# Substitutions in a minibinder against lipoprotein LpqH

The target is lipoprotein LpqH from Mycobacteriaceae.

Target sequence: MSPVQPNQARVTFGTNDAGPFTGVGCETKDGLTTINIEGHLHTTIELTDGEAPAVKSVNIGEIGSDGPALVYVEGVSGTPVVATRDGKNYTVTGSGMASNSASTEPPVDTPFDVAVTCP

Starting binder: MSEKEFEEILRKAGFSENQVKGLKQFVLELLGYVGANGPENEEAVKYARRELRKIFRRLEKRYREHQ

Predicted starting complex, target first:
């Protein structure tokens, strides 16, 4: 089952949605695949190449913006993140530190869900 | 410690450019939380200090294991 089309990527964390989406770019270099999902919130995912990818980082949203953001870094974030790959179809699920820099609420570990198809 | 020195240390610990970006965002979001609440808000400062300690402890472990 194909999870999504490029403009139909799914990126959510907590109650936030990173869509609508305008494009997906994927590049593999030096054994790492970088997935960039363009949308209301920009998402960058870095994972190992291969059929059983390991997630190295997830960045949703941008430093310095007033909107929500989520960050996961392998080995530094406390909760493991799981990726699946089926051809060009990727899913990434787990938890990361989510925040809204314009908010008085604390940044907290927050579940996230990504599905994306590379071009 | 300057931002440049922090980034260099992270790269020596084996973090990718995207991982360095994410780690910088961790720190900036915690500092921003304190800024939004004011430094006299003892609970916000205490929370941010605790979370930064967890992050830096994990960074030290990663650095040591990567050497």
């Amino acid at each position: 089952m194909s999870p999504v089309q490029p403009n139909q990527a799914r990126v959510t964390f907590g109650t936030n949605d990173a869509g609508p989406f305008t494009g997906v770019g994927c590049e593999t270099k030096d054994g790492l695949t970088t997935i960039n999902i363009e949308g209301h919130l920009h998402t960058t995912i870095e994972l190992t190449d291969g059929e059983a990818p390991a997630v190295k980082s997830v960045n949703i949203g941008e430093i310095g913006s007033d909107g929500p953001a989520l960050v996961y870094v392998e080995g530094v974030s406390g909760t493991p993140v799981v990726a699946t790959r089926d051809g060009k179809n990727y899913t990434v699920t787990g938890s990361g530190m989510a925040s809204n820099s314009a908010s008085t609420e604390p940044p907290v570990d927050t579940p996230f869900d990504v599905a994306v198809t590379c071009p | 410690m300057s931002e440049k020195e922090f980034e260099e240390i992270l790269r020596k610990a084996g973090f990718s450019e995207n991982q360095v970006k994410g780690l910088k965002q961790f720190v900036l979001e915690l500092l921003g939380y304190v800024g939004a609440n004011g430094p006299e808000n003892e609970e916000a400062v205490k929370y941010a200090r605790r979370e930064l300690r967890k992050i830096f402890r994990r960074l030290e472990k990663r650095y040591r294991e990567h050497q």

All structures and outcomes here come from a structural model, so they are plausible predictions that no measurement has confirmed.

## Variant 1: L30->V

With L30->V in the binder's second helix, predicted binding is weaker than for the starting design. Leucine rests against target P107, whereas the shorter valine hardly reaches it, and binder N37 also stops packing against target T104. The position probably needs more nonpolar reach than valine offers. The start remains the running best.

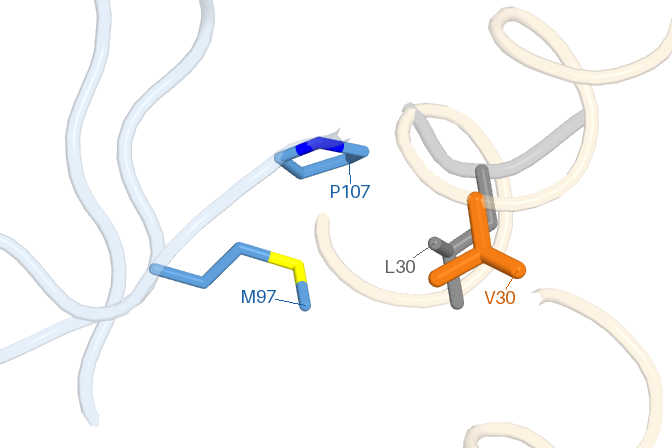
L30->V near target M97 and P107, with the old side chain gray, the new one orange and target residues blue. These views use one predicted model apiece and draw its polar contacts as dashes; the text goes by what most predictions agree on, which may be fewer bonds.

## Variant 2: N37->D

N37->D, also in helix 2, is computed to be neutral. Asparagine touches target T104 and hydrogen-bonds to its backbone, while aspartate holds no lasting contact. Binder Y33 gains hydrogen bonds to the backbone of target T104 and E105, which may compensate. N37 stays.

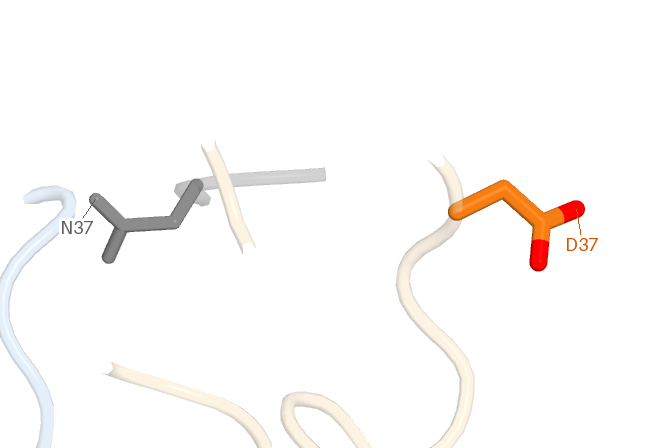
N37->D, with the old binder overlaid on the new pose and no target residue near enough to draw.

## Variant 3: L30->S

Predicted binding is much weaker with L30->S. Leucine lies against target P107, but with serine the model cannot place the binder reliably, so no new contacts can be read. As with valine, lost nonpolar bulk is the likely cause, and serine is smaller still and polar. The substitution is dropped.

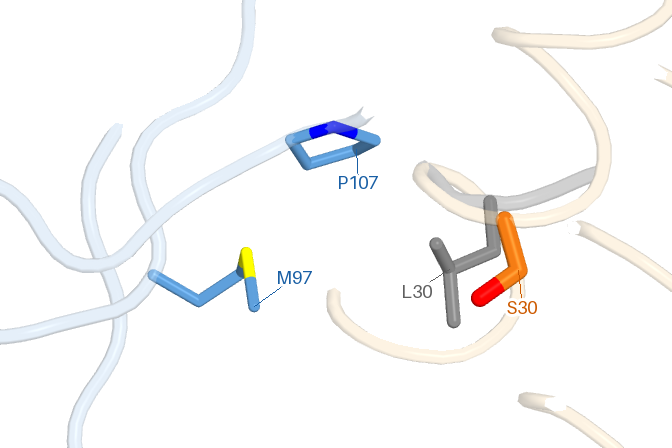
L30->S beside target M97 and P107.

## Variant 4: L23->K

In helix 2, L23->K is computed to be strongly unfavorable. Leucine covers target V73 and V76, and the lysine variant has no dependable bound arrangement. Two valines offer nothing to offset the cost of burying a charge, which plausibly explains the loss. L23 is retained.

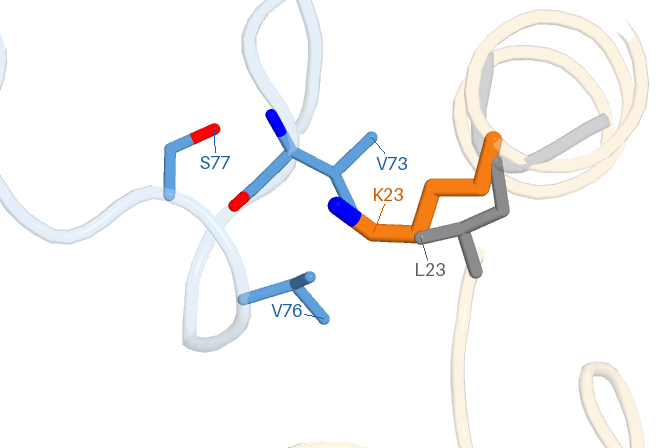
L23->K overlaid on the earlier design's pose, with target V73, V76 and S77.

## Variant 5: E29->M

E29->M in helix 2 makes predicted binding much stronger. Glutamate engages only target S99, by packing and a hydrogen bond. Methionine gives up that bond but nestles among target I63, A69, L70, V71, M97, A98, S99 and P107. This largely nonpolar pocket appears to suit a long, flexible, uncharged side chain.

Elsewhere, binder F26 and A36 pick up target S77 and A102, respectively, while binder Q25 stops packing against target I63. This variant becomes the running best, and M29 is carried forward.

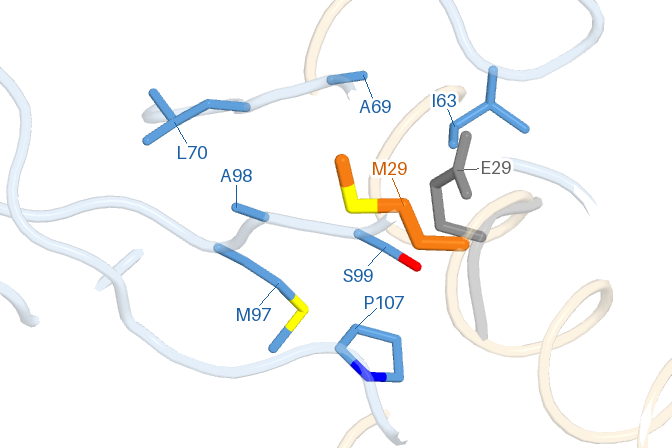
E29->M among target I63, A69, L70, M97, A98, S99 and P107.

## Variant 6: N18->H

Against the new running best, N18->H in helix 2 leaves predicted binding about the same. Histidine keeps the hydrogen bond from the binder's backbone to target N59 and adds packing with target T34, T44 and E46. The extra contacts bring no evident benefit, so N18 stays.

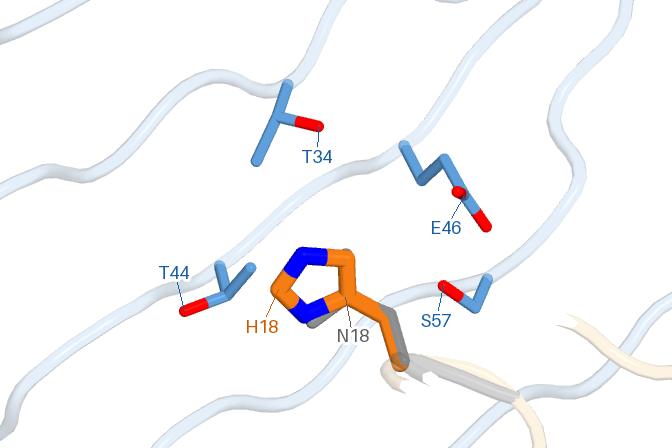
N18->H with target T34, T44, E46 and S57.

## Variant 7: A36->H

The computed effect of A36->H in helix 2 is negligible. Alanine meets target loop residues A102 and T104. Histidine keeps T104 but trades A102 for target S101, hydrogen-bonding to its backbone. The exchange seems to be an even one, and alanine is kept.

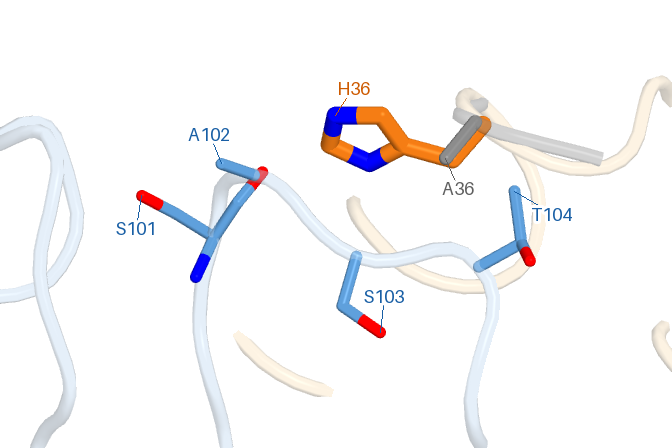
A36->H along the target loop from S101 to T104.

## Variant 8: Q25->H

Predicted binding holds steady with Q25->H in helix 2. Both side chains touch target E62 and V71, but histidine packs against target I63 where glutamine hydrogen-bonds to its backbone. Binder M29 meanwhile loses its own contact with that isoleucine, so gains and losses may cancel. Q25 remains.

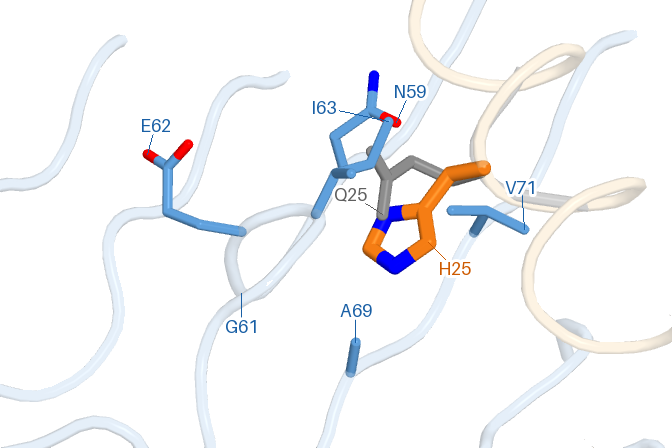
Q25->H near target E62, I63 and V71.

## Variant 9: L28->K

L28->K in helix 2 is computed to make little difference. Either residue leans on target I63. Lysine's hydrocarbon stem can probably stand in for leucine while its charge stays in water, an option that binder position 23 seems to lack. The running best is unchanged.

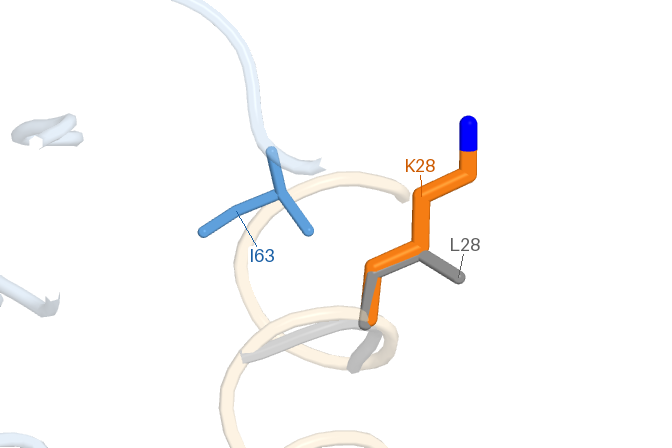
L28->K next to target I63.

## Variant 10: N18->M

With N18->M, predicted binding is essentially unchanged. Methionine adds a contact with target T44, and the backbone hydrogen bond to target N59 persists. A bond made by the main chain needs no particular side chain, which may explain the tolerance here. The substitution is not adopted.

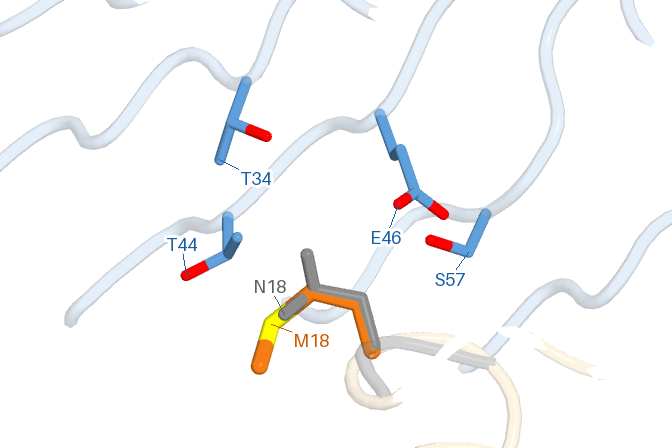
N18->M beside target T34, T44, E46 and S57.

## Variant 11: S16->Y

S16->Y, in the binder loop before helix 2, is computed to be unfavorable. Serine hydrogen-bonds to target E46, whereas tyrosine lies against target L32 and K56. Binder N18 takes up hydrogen bonding to E46, yet this does not prevent the loss. A small hydroxyl residue seems to fit beside the carboxylate better than a bulky ring, and S16 is kept.

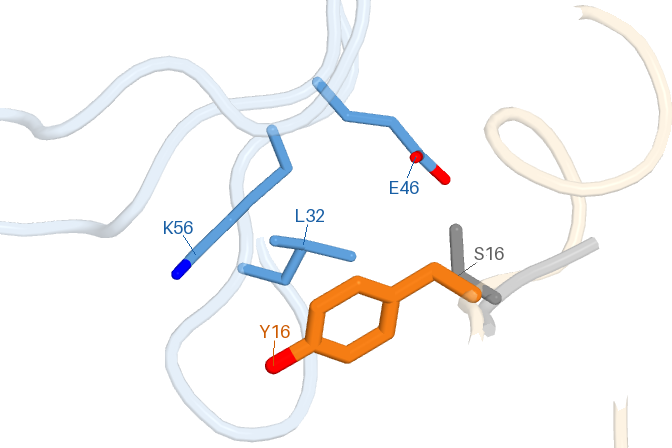
S16->Y with target L32, E46 and K56.

## Variant 12: Q19->N

Predicted binding is far weaker after Q19->N in helix 2. Glutamine hydrogen-bonds to the backbone of target K56 and packs against both K56 and target V73. Asparagine, one methylene shorter, keeps only V73. Binder F15 also loses that valine, and binder N18 loses its bond to target N59. Since the amide group is the same, reach is probably what matters. Q19 stays.

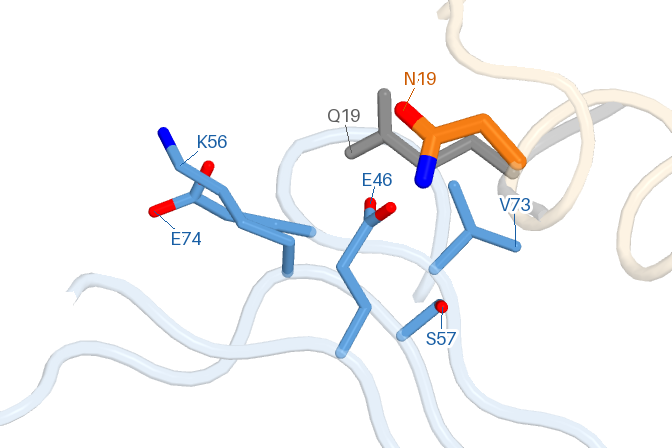
Q19->N near target K56, S57 and V73.

## Variant 13: N18->Q

N18->Q is computed to be neutral. The longer amide reaches target T44 and E46 while the backbone bond to target N59 holds. As with histidine and methionine, added side-chain contact here appears to count for little, and asparagine is retained.

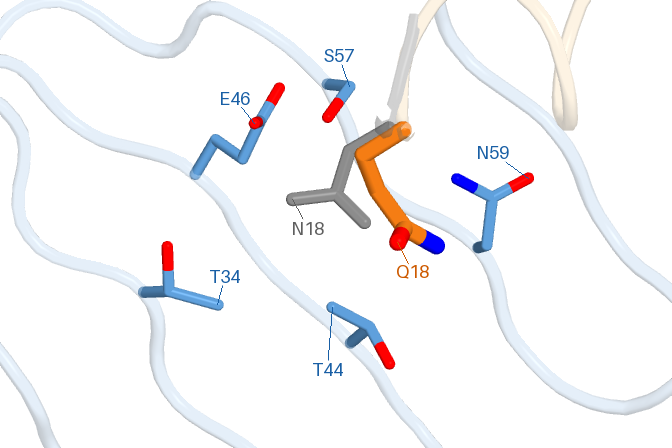
N18->Q with target T44, E46 and N59.

## Variant 14: R58->I

In the binder's third helix, R58->I has no clear effect on predicted binding. Isoleucine still touches target V76 but cannot make arginine's hydrogen bond to its backbone, and binder F26 and I55 lose some packing too. The contacts do not explain why these losses cost so little. R58 stays.

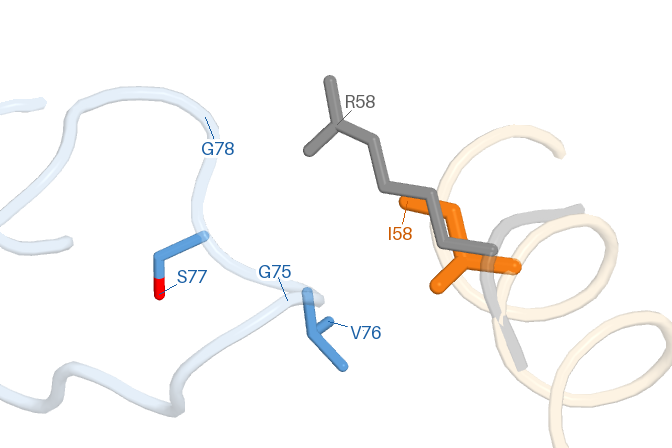
R58->I beside the target loop from G75 to G78.

## Variant 15: K21->R

Predicted binding stays level with K21->R in helix 2. Lysine only grazes target N59, while arginine settles against it. The charge is conserved, and the added contact is presumably too peripheral to matter. Lysine is kept.

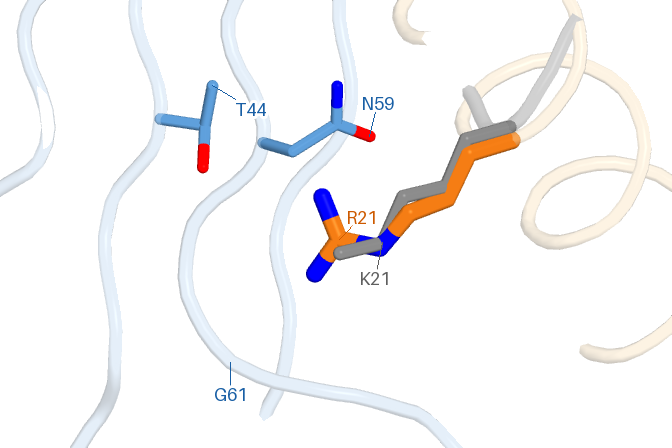
K21->R near target T44, N59 and G61.

## Variant 16: M29->T

M29->T is computed to be highly unfavorable. Threonine retains target M97, S99 and P107 but loses methionine's contacts with target I63, A69, L70, V71 and A98. The short, branched side chain likely leaves much of the pocket empty. M29 remains in the running best.

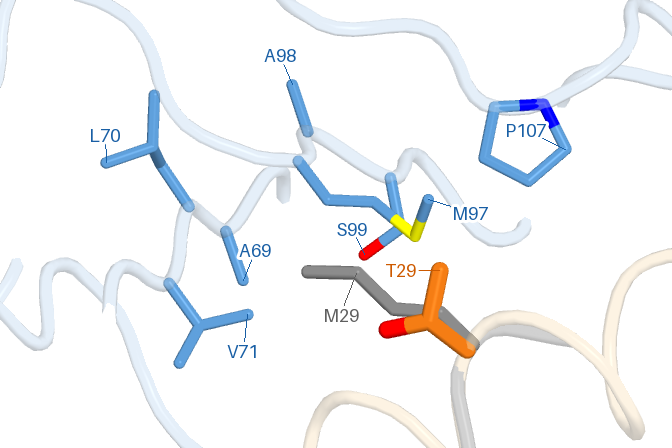
M29->T among target A69, L70, V71, M97, A98, S99 and P107.

## Variant 17: Y33->I

Y33->I in helix 2 gives much weaker predicted binding. Tyrosine stretches along the target loop from T104 to P107, whereas isoleucine meets only P106 and P107. Binder Q25, F26 and M29 also lose some of their earlier contacts. A broad, flat ring probably covers this loop better and may help seat the helix. Y33 is retained.

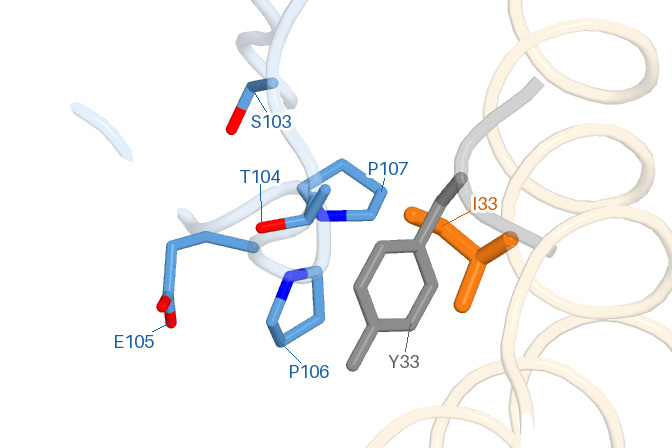
Y33->I along the target loop from S103 to P107.

## Variant 18: M29->R

Predicted binding is weaker with M29->R. Arginine hydrogen-bonds to the backbone of target S65, G67 and S99 and to the S99 side chain, but packs only against target S99 and S101. These polar contacts may soften the loss compared with threonine, yet they apparently cannot replace methionine's nonpolar packing. Methionine stays.

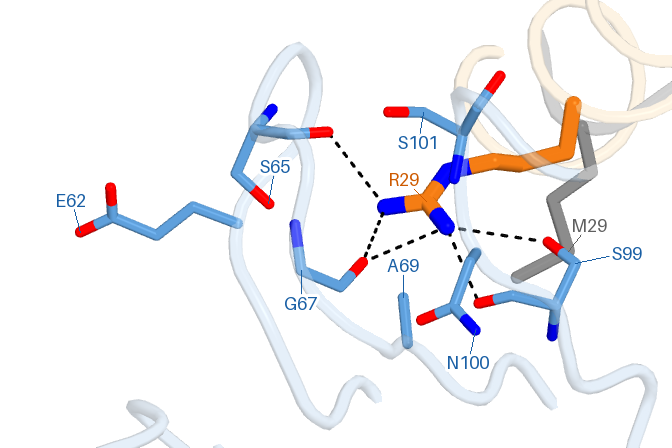
M29->R with target S65, G67, S99 and S101.

## Variant 19: L30->F

L30->F is computed to be favorable. Phenylalanine keeps leucine's contact with target P107 and extends to target M97. Binder L59 gains target V76, although binder Q25 and F26 shed some packing. Together with the valine and serine results, this suggests that the site rewards a large hydrophobic side chain. The variant becomes the running best.

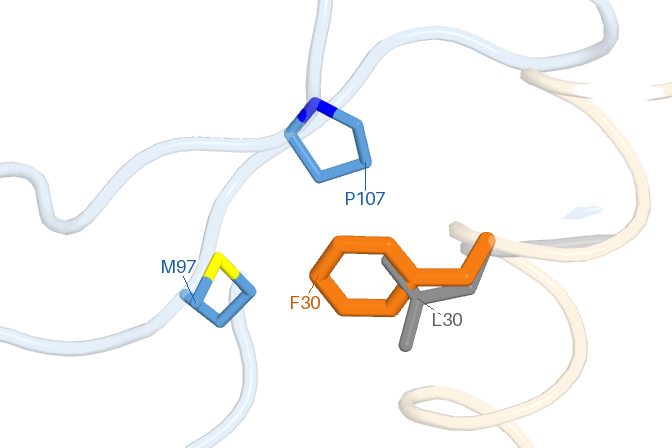
L30->F beside target M97 and P107.

## The resulting design: E29->M with L30->F

The best design overall carries E29->M and L30->F, and its predicted binding is much stronger than that of the start.

Final binder: MSEKEFEEILRKAGFSENQVKGLKQFVLMFLGYVGANGPENEEAVKYARRELRKIFRRLEKRYREHQ

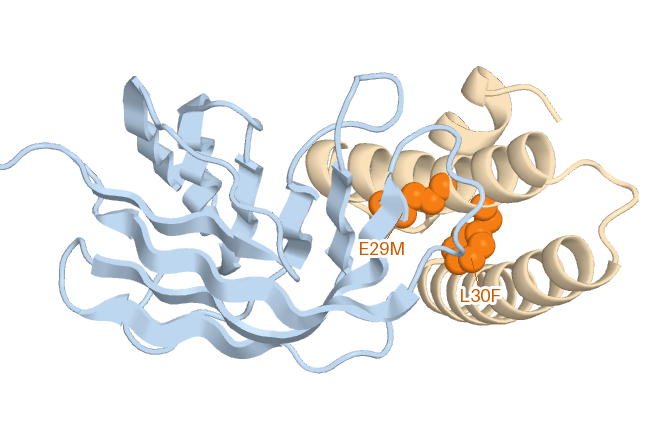
The whole final complex, with the target pale blue, the binder pale orange and the side chains changed by E29->M and L30->F as orange spheres.

## What LpqH wants from a binder

The predictions favor an interface carried mainly by binder helix 2. Position 29 does best with a long nonpolar side chain, methionine among those tried, in the pocket around target A69, V71 and M97. Position 30 favors a large hydrophobe such as phenylalanine against target M97 and P107, and position 33 favors tyrosine's ring along target T104 to P107. Toward the other end, the model prefers leucine at 23 over target V73 and V76, glutamine at 19 to reach the backbone of target K56, and serine at 16 beside target E46.

The predictions argue against shortening the side chains at binder positions 19, 29, 30 and 33, placing a charge at 23 or 29, or putting a bulky ring at 16. Positions 18, 21, 25, 28, 36, 37 and 58 tolerate the substitutions tried, and extra contacts there bring no computed gain.